# Design review: a minibinder for the DNA gyrase inhibitor of Pectobacterium carotovorum subsp. carotovorum

Target, the DNA gyrase inhibitor: MSIRIELAESMEVLSLRVVGPYYEKIPQGFDEILSWAREHHLSIDKSLAFYWDDPSKVEADELRADVAITCKEMPSTLPEDVGIRREVIPGGLYAVTHTIVENGDFAKAWDDFYKAINAQGYCPAGDICYESYLCDGSNGKWDIEIWQSVEAAN

Starting minibinder, 89 residues: NNNGRKLTAAEMAESGVLLRKLRARRRELEKKAEKVEAKMAAIRASADPGSDDSRRALWFHRYALFFIFKKISRTNGKIEAVEEARALN

Co-folded model of the target and the binder:
């Protein structure tokens, strides 16, 4: 798997917390934030997912993830009671891959990504890891980027 | 990483203990990944692997593997740092 190491700038997002089984709650969260963005006439650039809790250590009903979007023009104010927040993804050193996942084989893509990070002399550092979805996966292929904050292993 | 300096005798002994602990941690994580992969294989060999329940269980295990692979990668970085520091002696 080909990866690049990038010193990235910070990135503003609109994010929505979801709690529960990721398989069910992440699509529901995207439906909610995308519907909200359409109602507010926002031009969406990127759709992102963040997975915070290890399913082997946290009960399924308590698993935390965030769904997020970037926009060409960020709204200056947000309604207080919708759960959508303005957040800044910190800049810094990231490992990045652009890959197509077929047949739902995300586990292979993740394994290959983390092995490639080590092969280049880096390792995961800090908690920032996200996926950027470049398509909706409707043709059975997921065109994605995977981003992980890293540091030099030495 | 010791910023390029040689380790003292005490630091060599301590890093040896740390290195053994890190390698044991990596082996434990690898065994956990193998167990998760075996559970996924069992679901795929079940009577109805295409059912909604089987697909949900497979995704649960895929996300579990994601966190295991990240932990292995982090542990590998720590092992490499200790190995390089020790190699300067």
């Amino acid at each position: 798997m080909s990866i690049r190491i990038e010193l990235a700038e910070s990135m503003e997002v609109l994010s929505l917390r979801v709690v529960g089984p990721y398989y069910e709650k992440i699509p529901q969260g995207f439906d909610e934030i995308l519907s909200w963005a359409r109602e507010h006439h926002l031009s969406i650039d990127k759709s992102l997912a963040f997975y915070w809790d290890d399913p082997s250590k946290v009960e399924a009903d308590e698993l935390r993830a965030d769904v997020a979007i970037t926009c060409k023009e960020m709204p200056s104010t947000l309604p207080e009671d919708v759960g959508i927040r303005r957040e800044v993804i910190p800049g810094g050193l990231y490992a990045v891959t652009h890959t197509i996942v077929e047949n739902g084989d995300f586990a292979k893509a993740w394994d290959d990504f983390y092995k490639a990070i080590n092969a280049q002399g880096y390792c995961p550092a800090g908690d920032i890891c996200y996926e950027s979805y470049l398509c909706d996966g409707s043709n059975g292929k997921w065109d994605i980027e995977i981003w992980q904050s890293v540091e030099a292993a030495n | 990483n010791n910023n390029g300096r040689k380790l003292t005798a005490a630091e060599m002994a301590e890093s040896g203990v740390l290195l053994r602990k890190l390698r044991a941690r990596r082996r434990e994580l690898e065994k956990k990944a193998e167990k998760v992969e075996a559970k996924m294989a069992a679901i795929r060999a079940s009577a109805d692997p295409g059912s909604d329940d089987s697909r949900r269980a497979l995704w649960f295990h895929r996300y579990a593997l994601f966190f295991i692979f990240k932990k292995i990668s982090r542990t590998n970085g720590k092992i490499e740092a200790v190995e390089e520091a020790r190699a300067l002696n």

The binder laid its second helix across a largely aromatic site. Binder Arg56 and Trp59 met target Tyr23 at one end. In the middle, binder Tyr63, Phe66, Phe67 and Phe69 covered a surface that included target Tyr51, the loop around Pro55, and the helix carrying Trp110 and Tyr114. Farther along, binder Lys70, Ser73 and Asn76 reached the area around target Asn118 and Pro124. All structures and binding effects here were computed, not measured, and may be mistaken.

1. R56E with W59F was predicted to be damaging relative to the starting design. Both new side chains still touched target Tyr23, but Glu56 gave up the arginine's salt bridge to target Glu24, and the smaller Phe59 no longer reached target Phe106. Either loss could have contributed.

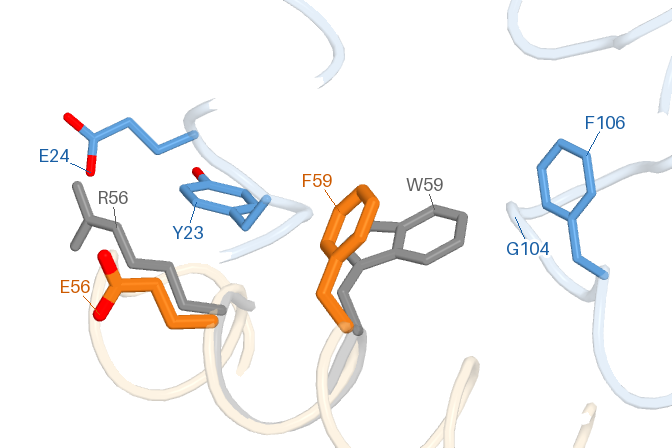
R56E and W59F near target Tyr23, Glu24 and Phe106, with old side chains gray, new ones orange and target residues blue. Only one of the repeated predictions is pictured each time, with dashes for its possible hydrogen bonds; the text goes by what most predictions agree on, which may be fewer bonds.

2. R62Y reduced predicted binding. Binder Arg62 had hydrogen-bonded to the backbone of target Gly104, in a loop. The tyrosine instead lay against target Phe106, Ala107 and Trp110 and bonded to Glu131. Meanwhile binder Tyr63 and Phe69 lost contact with target Trp110, so the new ring may have gained its place at its neighbors' expense.

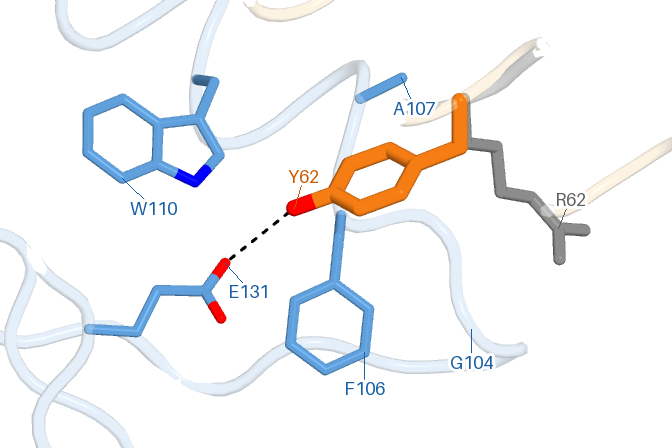
R62Y among target Gly104, Phe106, Ala107, Trp110 and Glu131.

3. With Y63W, predicted affinity decreased sharply. The tryptophan kept the tyrosine's contacts with target Tyr22, Tyr51 and Pro55 but exchanged Trp110 for Tyr23. Binder Arg56 and Arg62 also lost their polar links to the target, suggesting that the larger ring shifted how the helix sat.

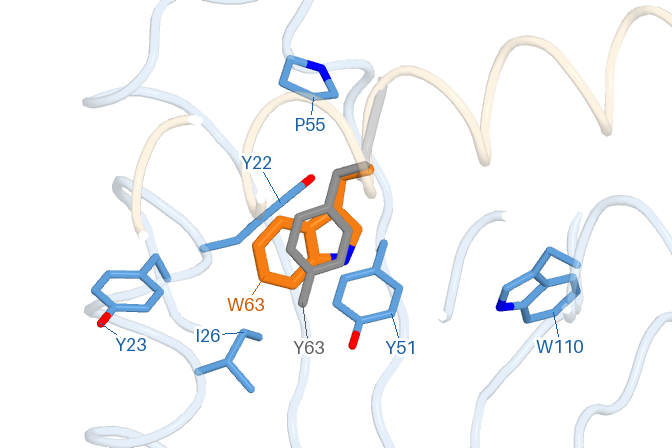
Y63W with target Tyr22, Tyr23, Tyr51, Pro55 and Trp110.

4. R56E with W59Y was predicted to be tolerated, without a gain, so the starting design was kept. Binder Glu56 lost the salt bridge to target Glu24 and only grazed Tyr23, while binder Tyr59 held target Tyr23 but not Phe106. Only a hydroxyl separated this from variant 1, and the contacts at position 59 did not explain the milder outcome.

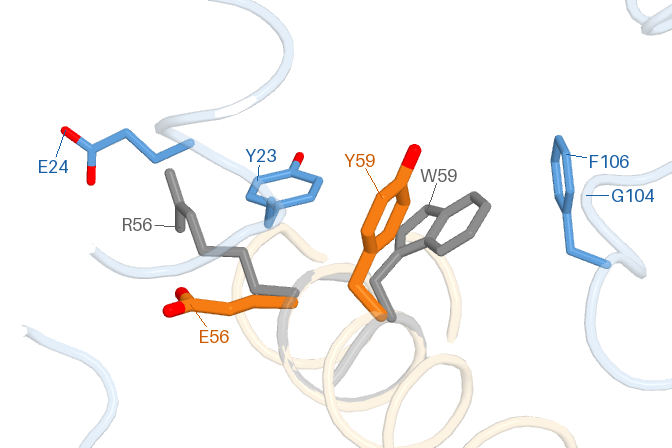
R56E and W59Y beside target Tyr23, Glu24 and Phe106.

5. The variant carrying R56T and Y63M was expected to be a much weaker binder. Binder Thr56 could not pair with target Glu24 and scarcely reached Tyr23. Binder Met63 kept the tyrosine's partners, yet binder Phe66 and Phe67 both came away from target Tyr51. Central packing may have loosened, though neither mutation could be blamed alone.

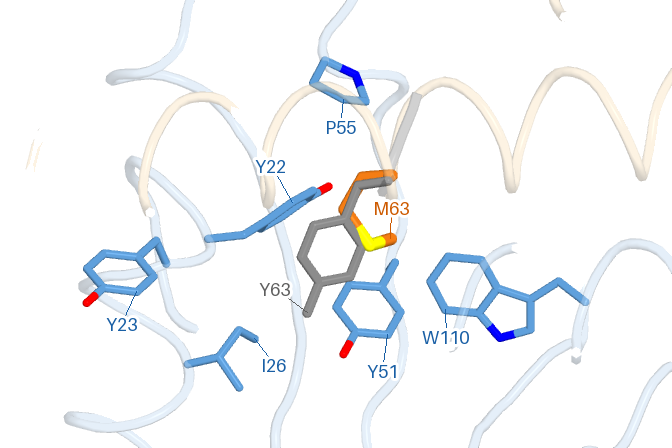
Y63M amid target Tyr22, Tyr51, Pro55 and Trp110.

6. W59F alone decreased predicted affinity. The phenylalanine stayed against target Tyr23 and picked up Tyr22 but lost Phe106, and binder Arg62 released the backbone of target Gly104. In this background, the broader indole probably bridged target Tyr23 and Phe106 to useful effect.

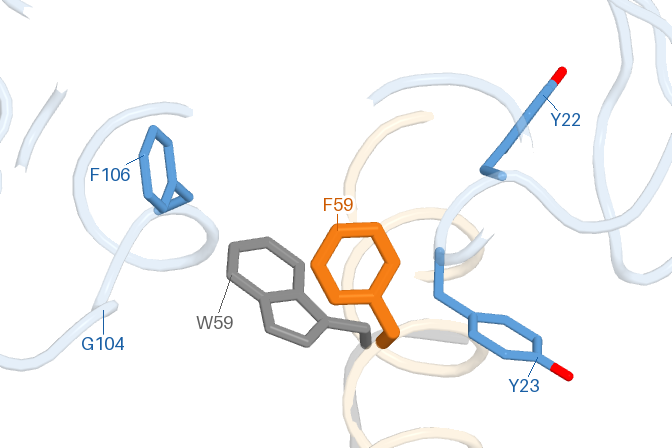
W59F with target Tyr22, Tyr23, Gly104 and Phe106.

7. K70L was predicted to be severely damaging. Leucine rested against target Tyr114 and Pro124 just as lysine had, so the local contacts did not explain the drop. Elsewhere, links to target Glu24 and Gly104 disappeared. A branched side chain may have fitted less well than lysine's slender, flexible one.

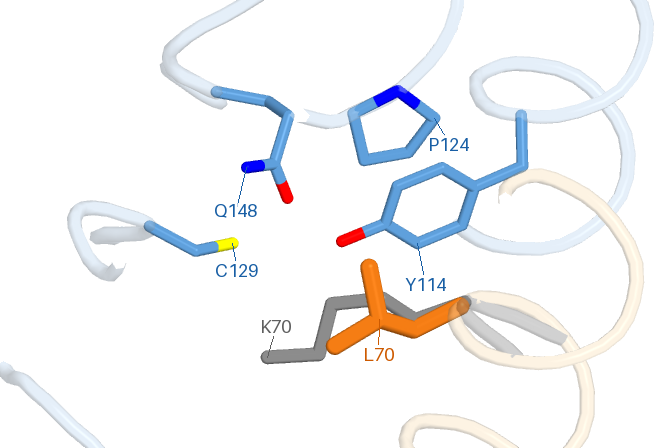
K70L near target Tyr114, Pro124, Cys129 and Gln148.

8. F66I with K71Y left predicted binding essentially unchanged, and neither was kept. Binder Phe66 had touched target Tyr51, Trp110, Tyr114 and Cys129, whereas isoleucine reached only Trp110. Binder Tyr71 replaced a salt bridge to target Asp54 with a hydrogen bond and removed a positive charge near target Lys57. Either the effects offset each other, or the ring at 66 contributed less than its contacts suggested.

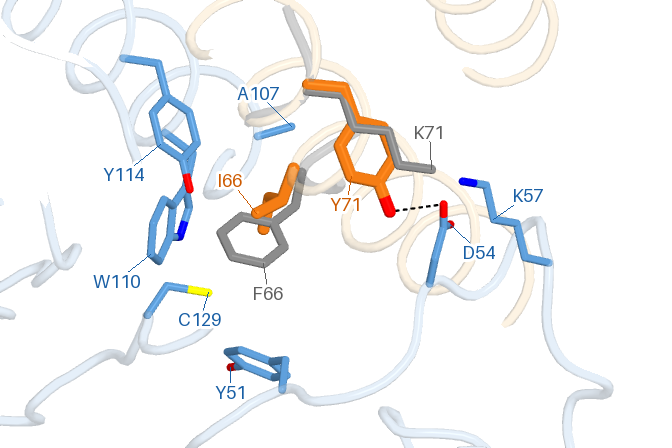
F66I and K71Y with target Tyr51, Asp54, Lys57, Trp110 and Tyr114.

9. Together, F60I, F67N and F69I greatly reduced predicted binding. The variant could not be placed reliably on the target, leaving its contacts unknown. Previously, binder Phe60 had touched target Pro55, binder Phe67 had lined target Tyr51 through Pro55, and binder Phe69 had covered target Ala107, Trp110 and Asp111. These rings likely anchored the helix as a group, but their separate shares were unresolved.

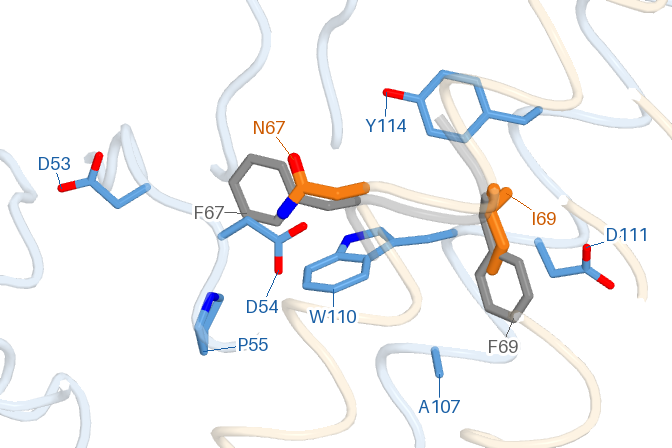
F67N and F69I with target Asp54, Pro55, Ala107, Trp110 and Asp111.

10. The combination of R56E, W59F and F66M was predicted to be advantageous and became the best design so far. Binder Glu56 touched target Tyr23, binder Phe59 met target Tyr22 and Tyr23, and binder Met66 retained only target Trp110 from the old ring's partners. Since variant 1 differed only in lacking F66M, the methionine accounted for the turnaround in this background. Its flexible chain may have settled beside Trp110 more easily than a rigid ring.

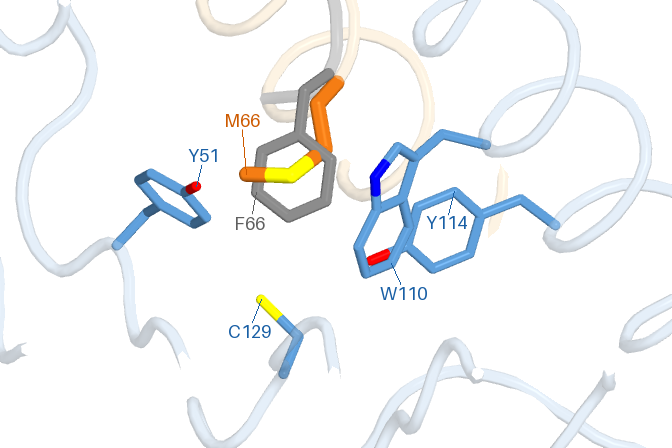
F66M facing target Tyr51, Trp110, Tyr114 and Cys129.

11. Adding G77Y to that design probably reduced predicted binding. Binder Gly77 had made only glancing contact with target Asn118, Cys123 and Ala153. Tyrosine leaned on the latter two and bonded to the Ala153 backbone, but hydrogen bonds from binder Ser73 to the target Tyr114 backbone and from binder Asn76 to target Asn118 were lost. The bulk may have pushed this end of the helix outward.

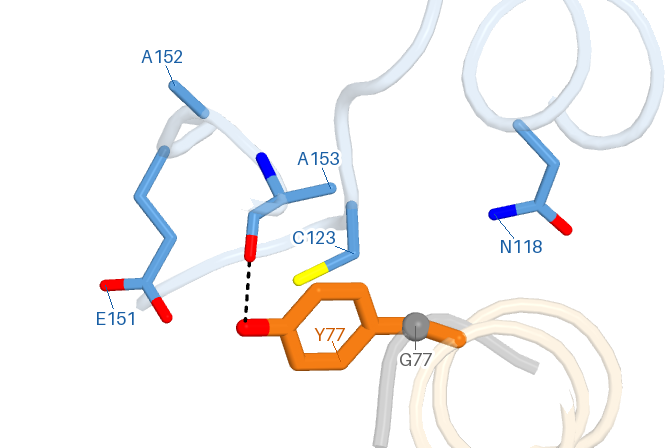
G77Y near target Asn118, Cys123 and Ala153.

12. G77I caused a large decrease in predicted affinity. Isoleucine pressed against target Asn118, Tyr122, Cys123 and Ala153, while the distant binder Tyr63 lost the hydrogen bonds it made in this background to target Tyr51 and Glu131. As with tyrosine, filling the space above the glycine seemed to disturb interactions elsewhere.

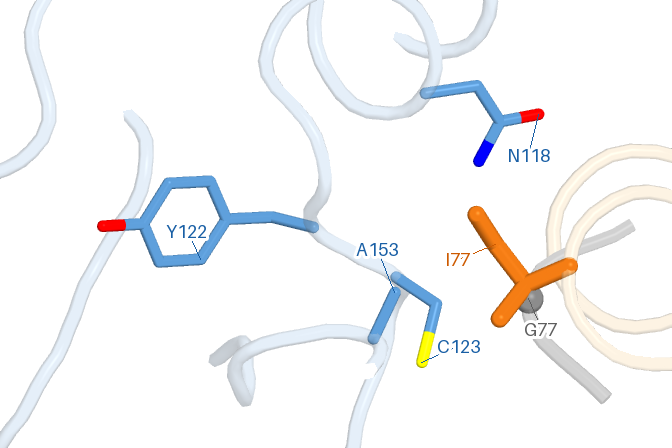
G77I with target Asn118, Tyr122, Cys123 and Ala153.

13. E56M with Y63V was predicted to be tolerated but was not carried forward. Methionine touched target Tyr23 as glutamate had. Valine gave up the hydrogen bonds to target Tyr51 and Glu131 yet stayed against Tyr22, Tyr51 and Pro55. Binder Phe59 gained contact with target Ile26 and Tyr51, perhaps compensating for its smaller neighbor.

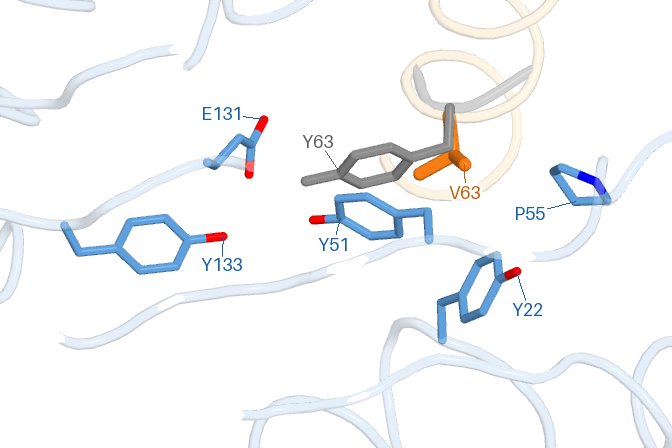
Y63V among target Tyr22, Tyr51, Pro55 and Glu131.

14. R55L improved predicted binding and joined the best design so far. Binder Arg55 had both touched and hydrogen-bonded to target Tyr23, whereas leucine kept only the nonpolar contact. A compact, helix-favoring hydrophobe may suit that ring without the cost of immobilizing a long, charged chain. Binder Arg74 also gained a bond to the backbone of target Gly126.

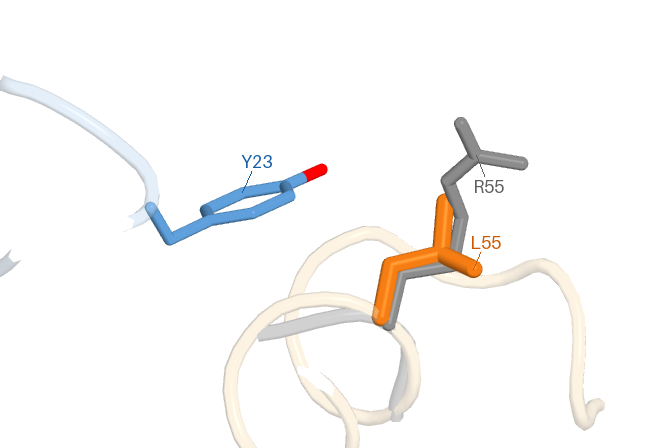
R55L beside target Tyr23.

15. Predicted affinity held about steady with F59W and F60E, and neither was retained. Binder Trp59 added target Pro27 to the existing contacts with Tyr22 and Tyr23. Binder Glu60 traded the ring's contact with target Pro55 for a hydrogen bond to the Tyr22 backbone. An aromatic at 60 thus appeared dispensable, at least alongside tryptophan at 59.

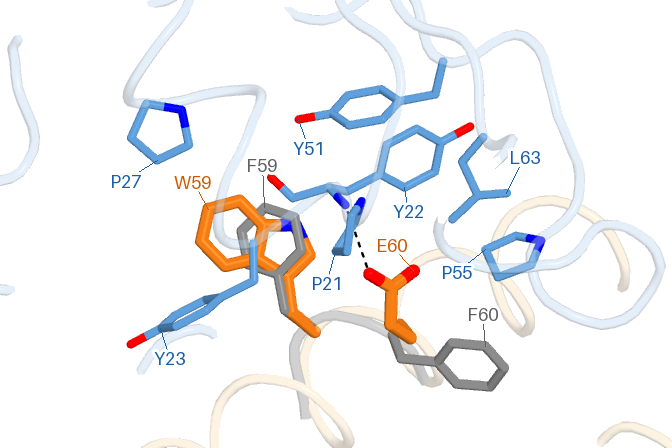
F59W and F60E with target Tyr22, Tyr23, Pro27 and Pro55.

16. The variant with R62Y, K71Q and R74T was expected to be a weaker binder. Binder Tyr62 extended from target Phe106 to Ala107, Trp110 and Glu131, much as in variant 2, while binder Tyr63 lost its bond to target Tyr51. Binder Gln71 swapped the salt bridge with target Asp54 for a hydrogen bond to Lys57, and binder Thr74 fell short of the target Gly126 backbone. Any of the three could have contributed.

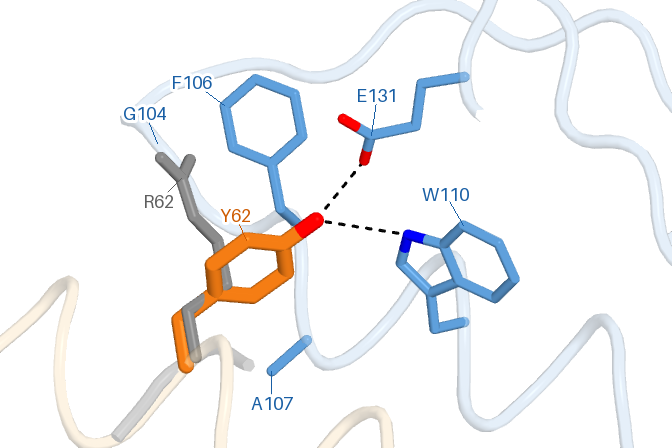
R62Y alongside target Phe106, Ala107, Trp110 and Glu131.

17. K70L with K71H strongly reduced predicted binding. Leucine again preserved the contacts with target Tyr114 and Pro124, and histidine made a hydrogen bond to target Asp54 in place of the salt bridge. Variant 7 made K70L the likelier cause, although the histidine was not tested alone.

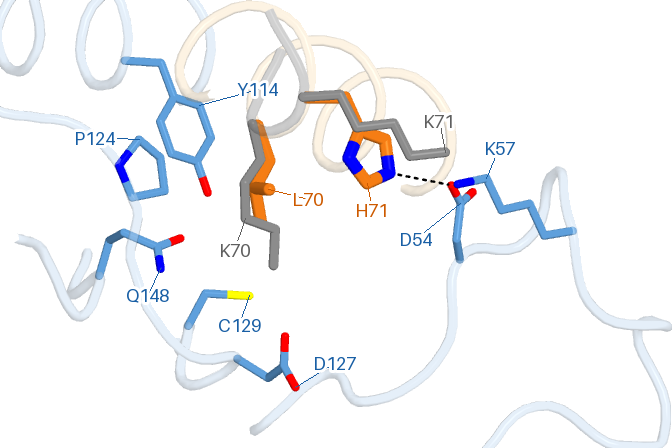
K70L and K71H with target Asp54, Lys57, Tyr114 and Pro124.

18. Pairing Y63F with K70L was predicted to be damaging. Without the hydroxyl, binder Phe63 could not hydrogen-bond to target Tyr51 or Glu131, though it lay against Tyr22, Tyr51 and Pro55. Binder Leu70 kept the lysine's partners. The loss was smaller than in the other K70L variants, for reasons the contacts left unclear.

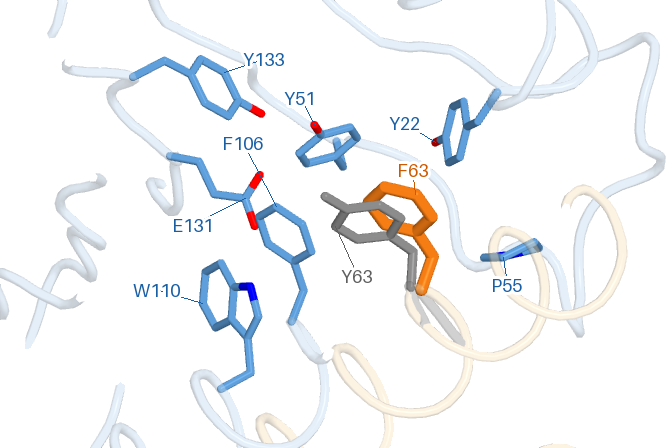
Y63F near target Tyr22, Tyr51, Pro55 and Glu131.

19. With E37K and E80M, predicted affinity increased slightly, and both were kept. On the binder's first helix, Glu37 had sat near the similarly charged target Asp111, and lysine turned that into a salt bridge. On the second, Met80 settled against target Asn118, Gly121 and Ala153, which glutamate had only brushed. Both changes were chemically plausible gains, but they were not separated.

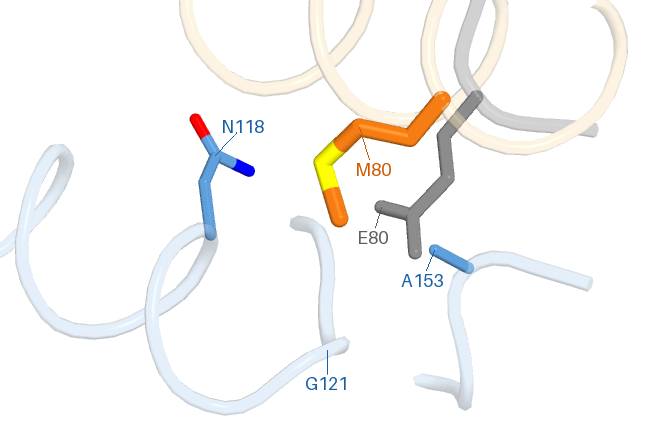
E80M with target Asn118, Gly121 and Ala153.

Variant 19 was the best design overall, carrying E37K, R55L, R56E, W59F, F66M and E80M. Its interface was modelled with confidence, and it was expected to be a far stronger binder than the start.

Final sequence: NNNGRKLTAAEMAESGVLLRKLRARRRELEKKAEKVKAKMAAIRASADPGSDDSLEALFFHRYALMFIFKKISRTNGKIMAVEEARALN

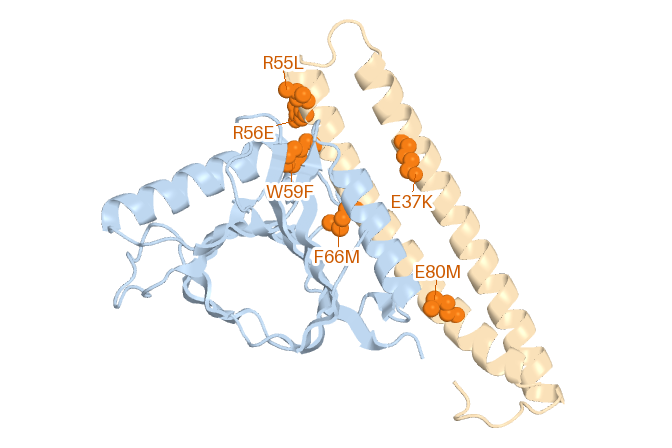
The final complex, with the target pale blue, the binder pale orange and side chains that differ from the start as orange spheres.

For this target, the predictions favored a helix with well-fitted hydrophobic side chains: methionine at binder position 66 against target Trp110, and leucine at 55 against target Tyr23. The best design also kept aromatics at binder 59 for target Tyr22 and Tyr23, at 67 for the target's Pro55 loop, and at 69 for its Trp110 helix. Tyrosine at binder 63 combined packing with hydrogen bonds to target Tyr51 and Glu131, although valine was tolerated in one pairing. Binder positions 56 and 60 appeared more permissive.

Around that core, the predictions favored lysine at binder 70 along target Tyr114 and Pro124, and glycine at 77, near the hydrogen bonds from binder Ser73 and Asn76 to target Asn118. Lysine at binder 37, opposite target Asp111, and methionine at 80 were jointly a small advantage. They disfavored tyrosine at binder 62, tryptophan at 63, leucine at 70, bulk at 77, and removing the rings at 60, 67 and 69 together. Larger side chains that gained contacts often did so while others were lost, so added contact alone was a poor guide to predicted affinity.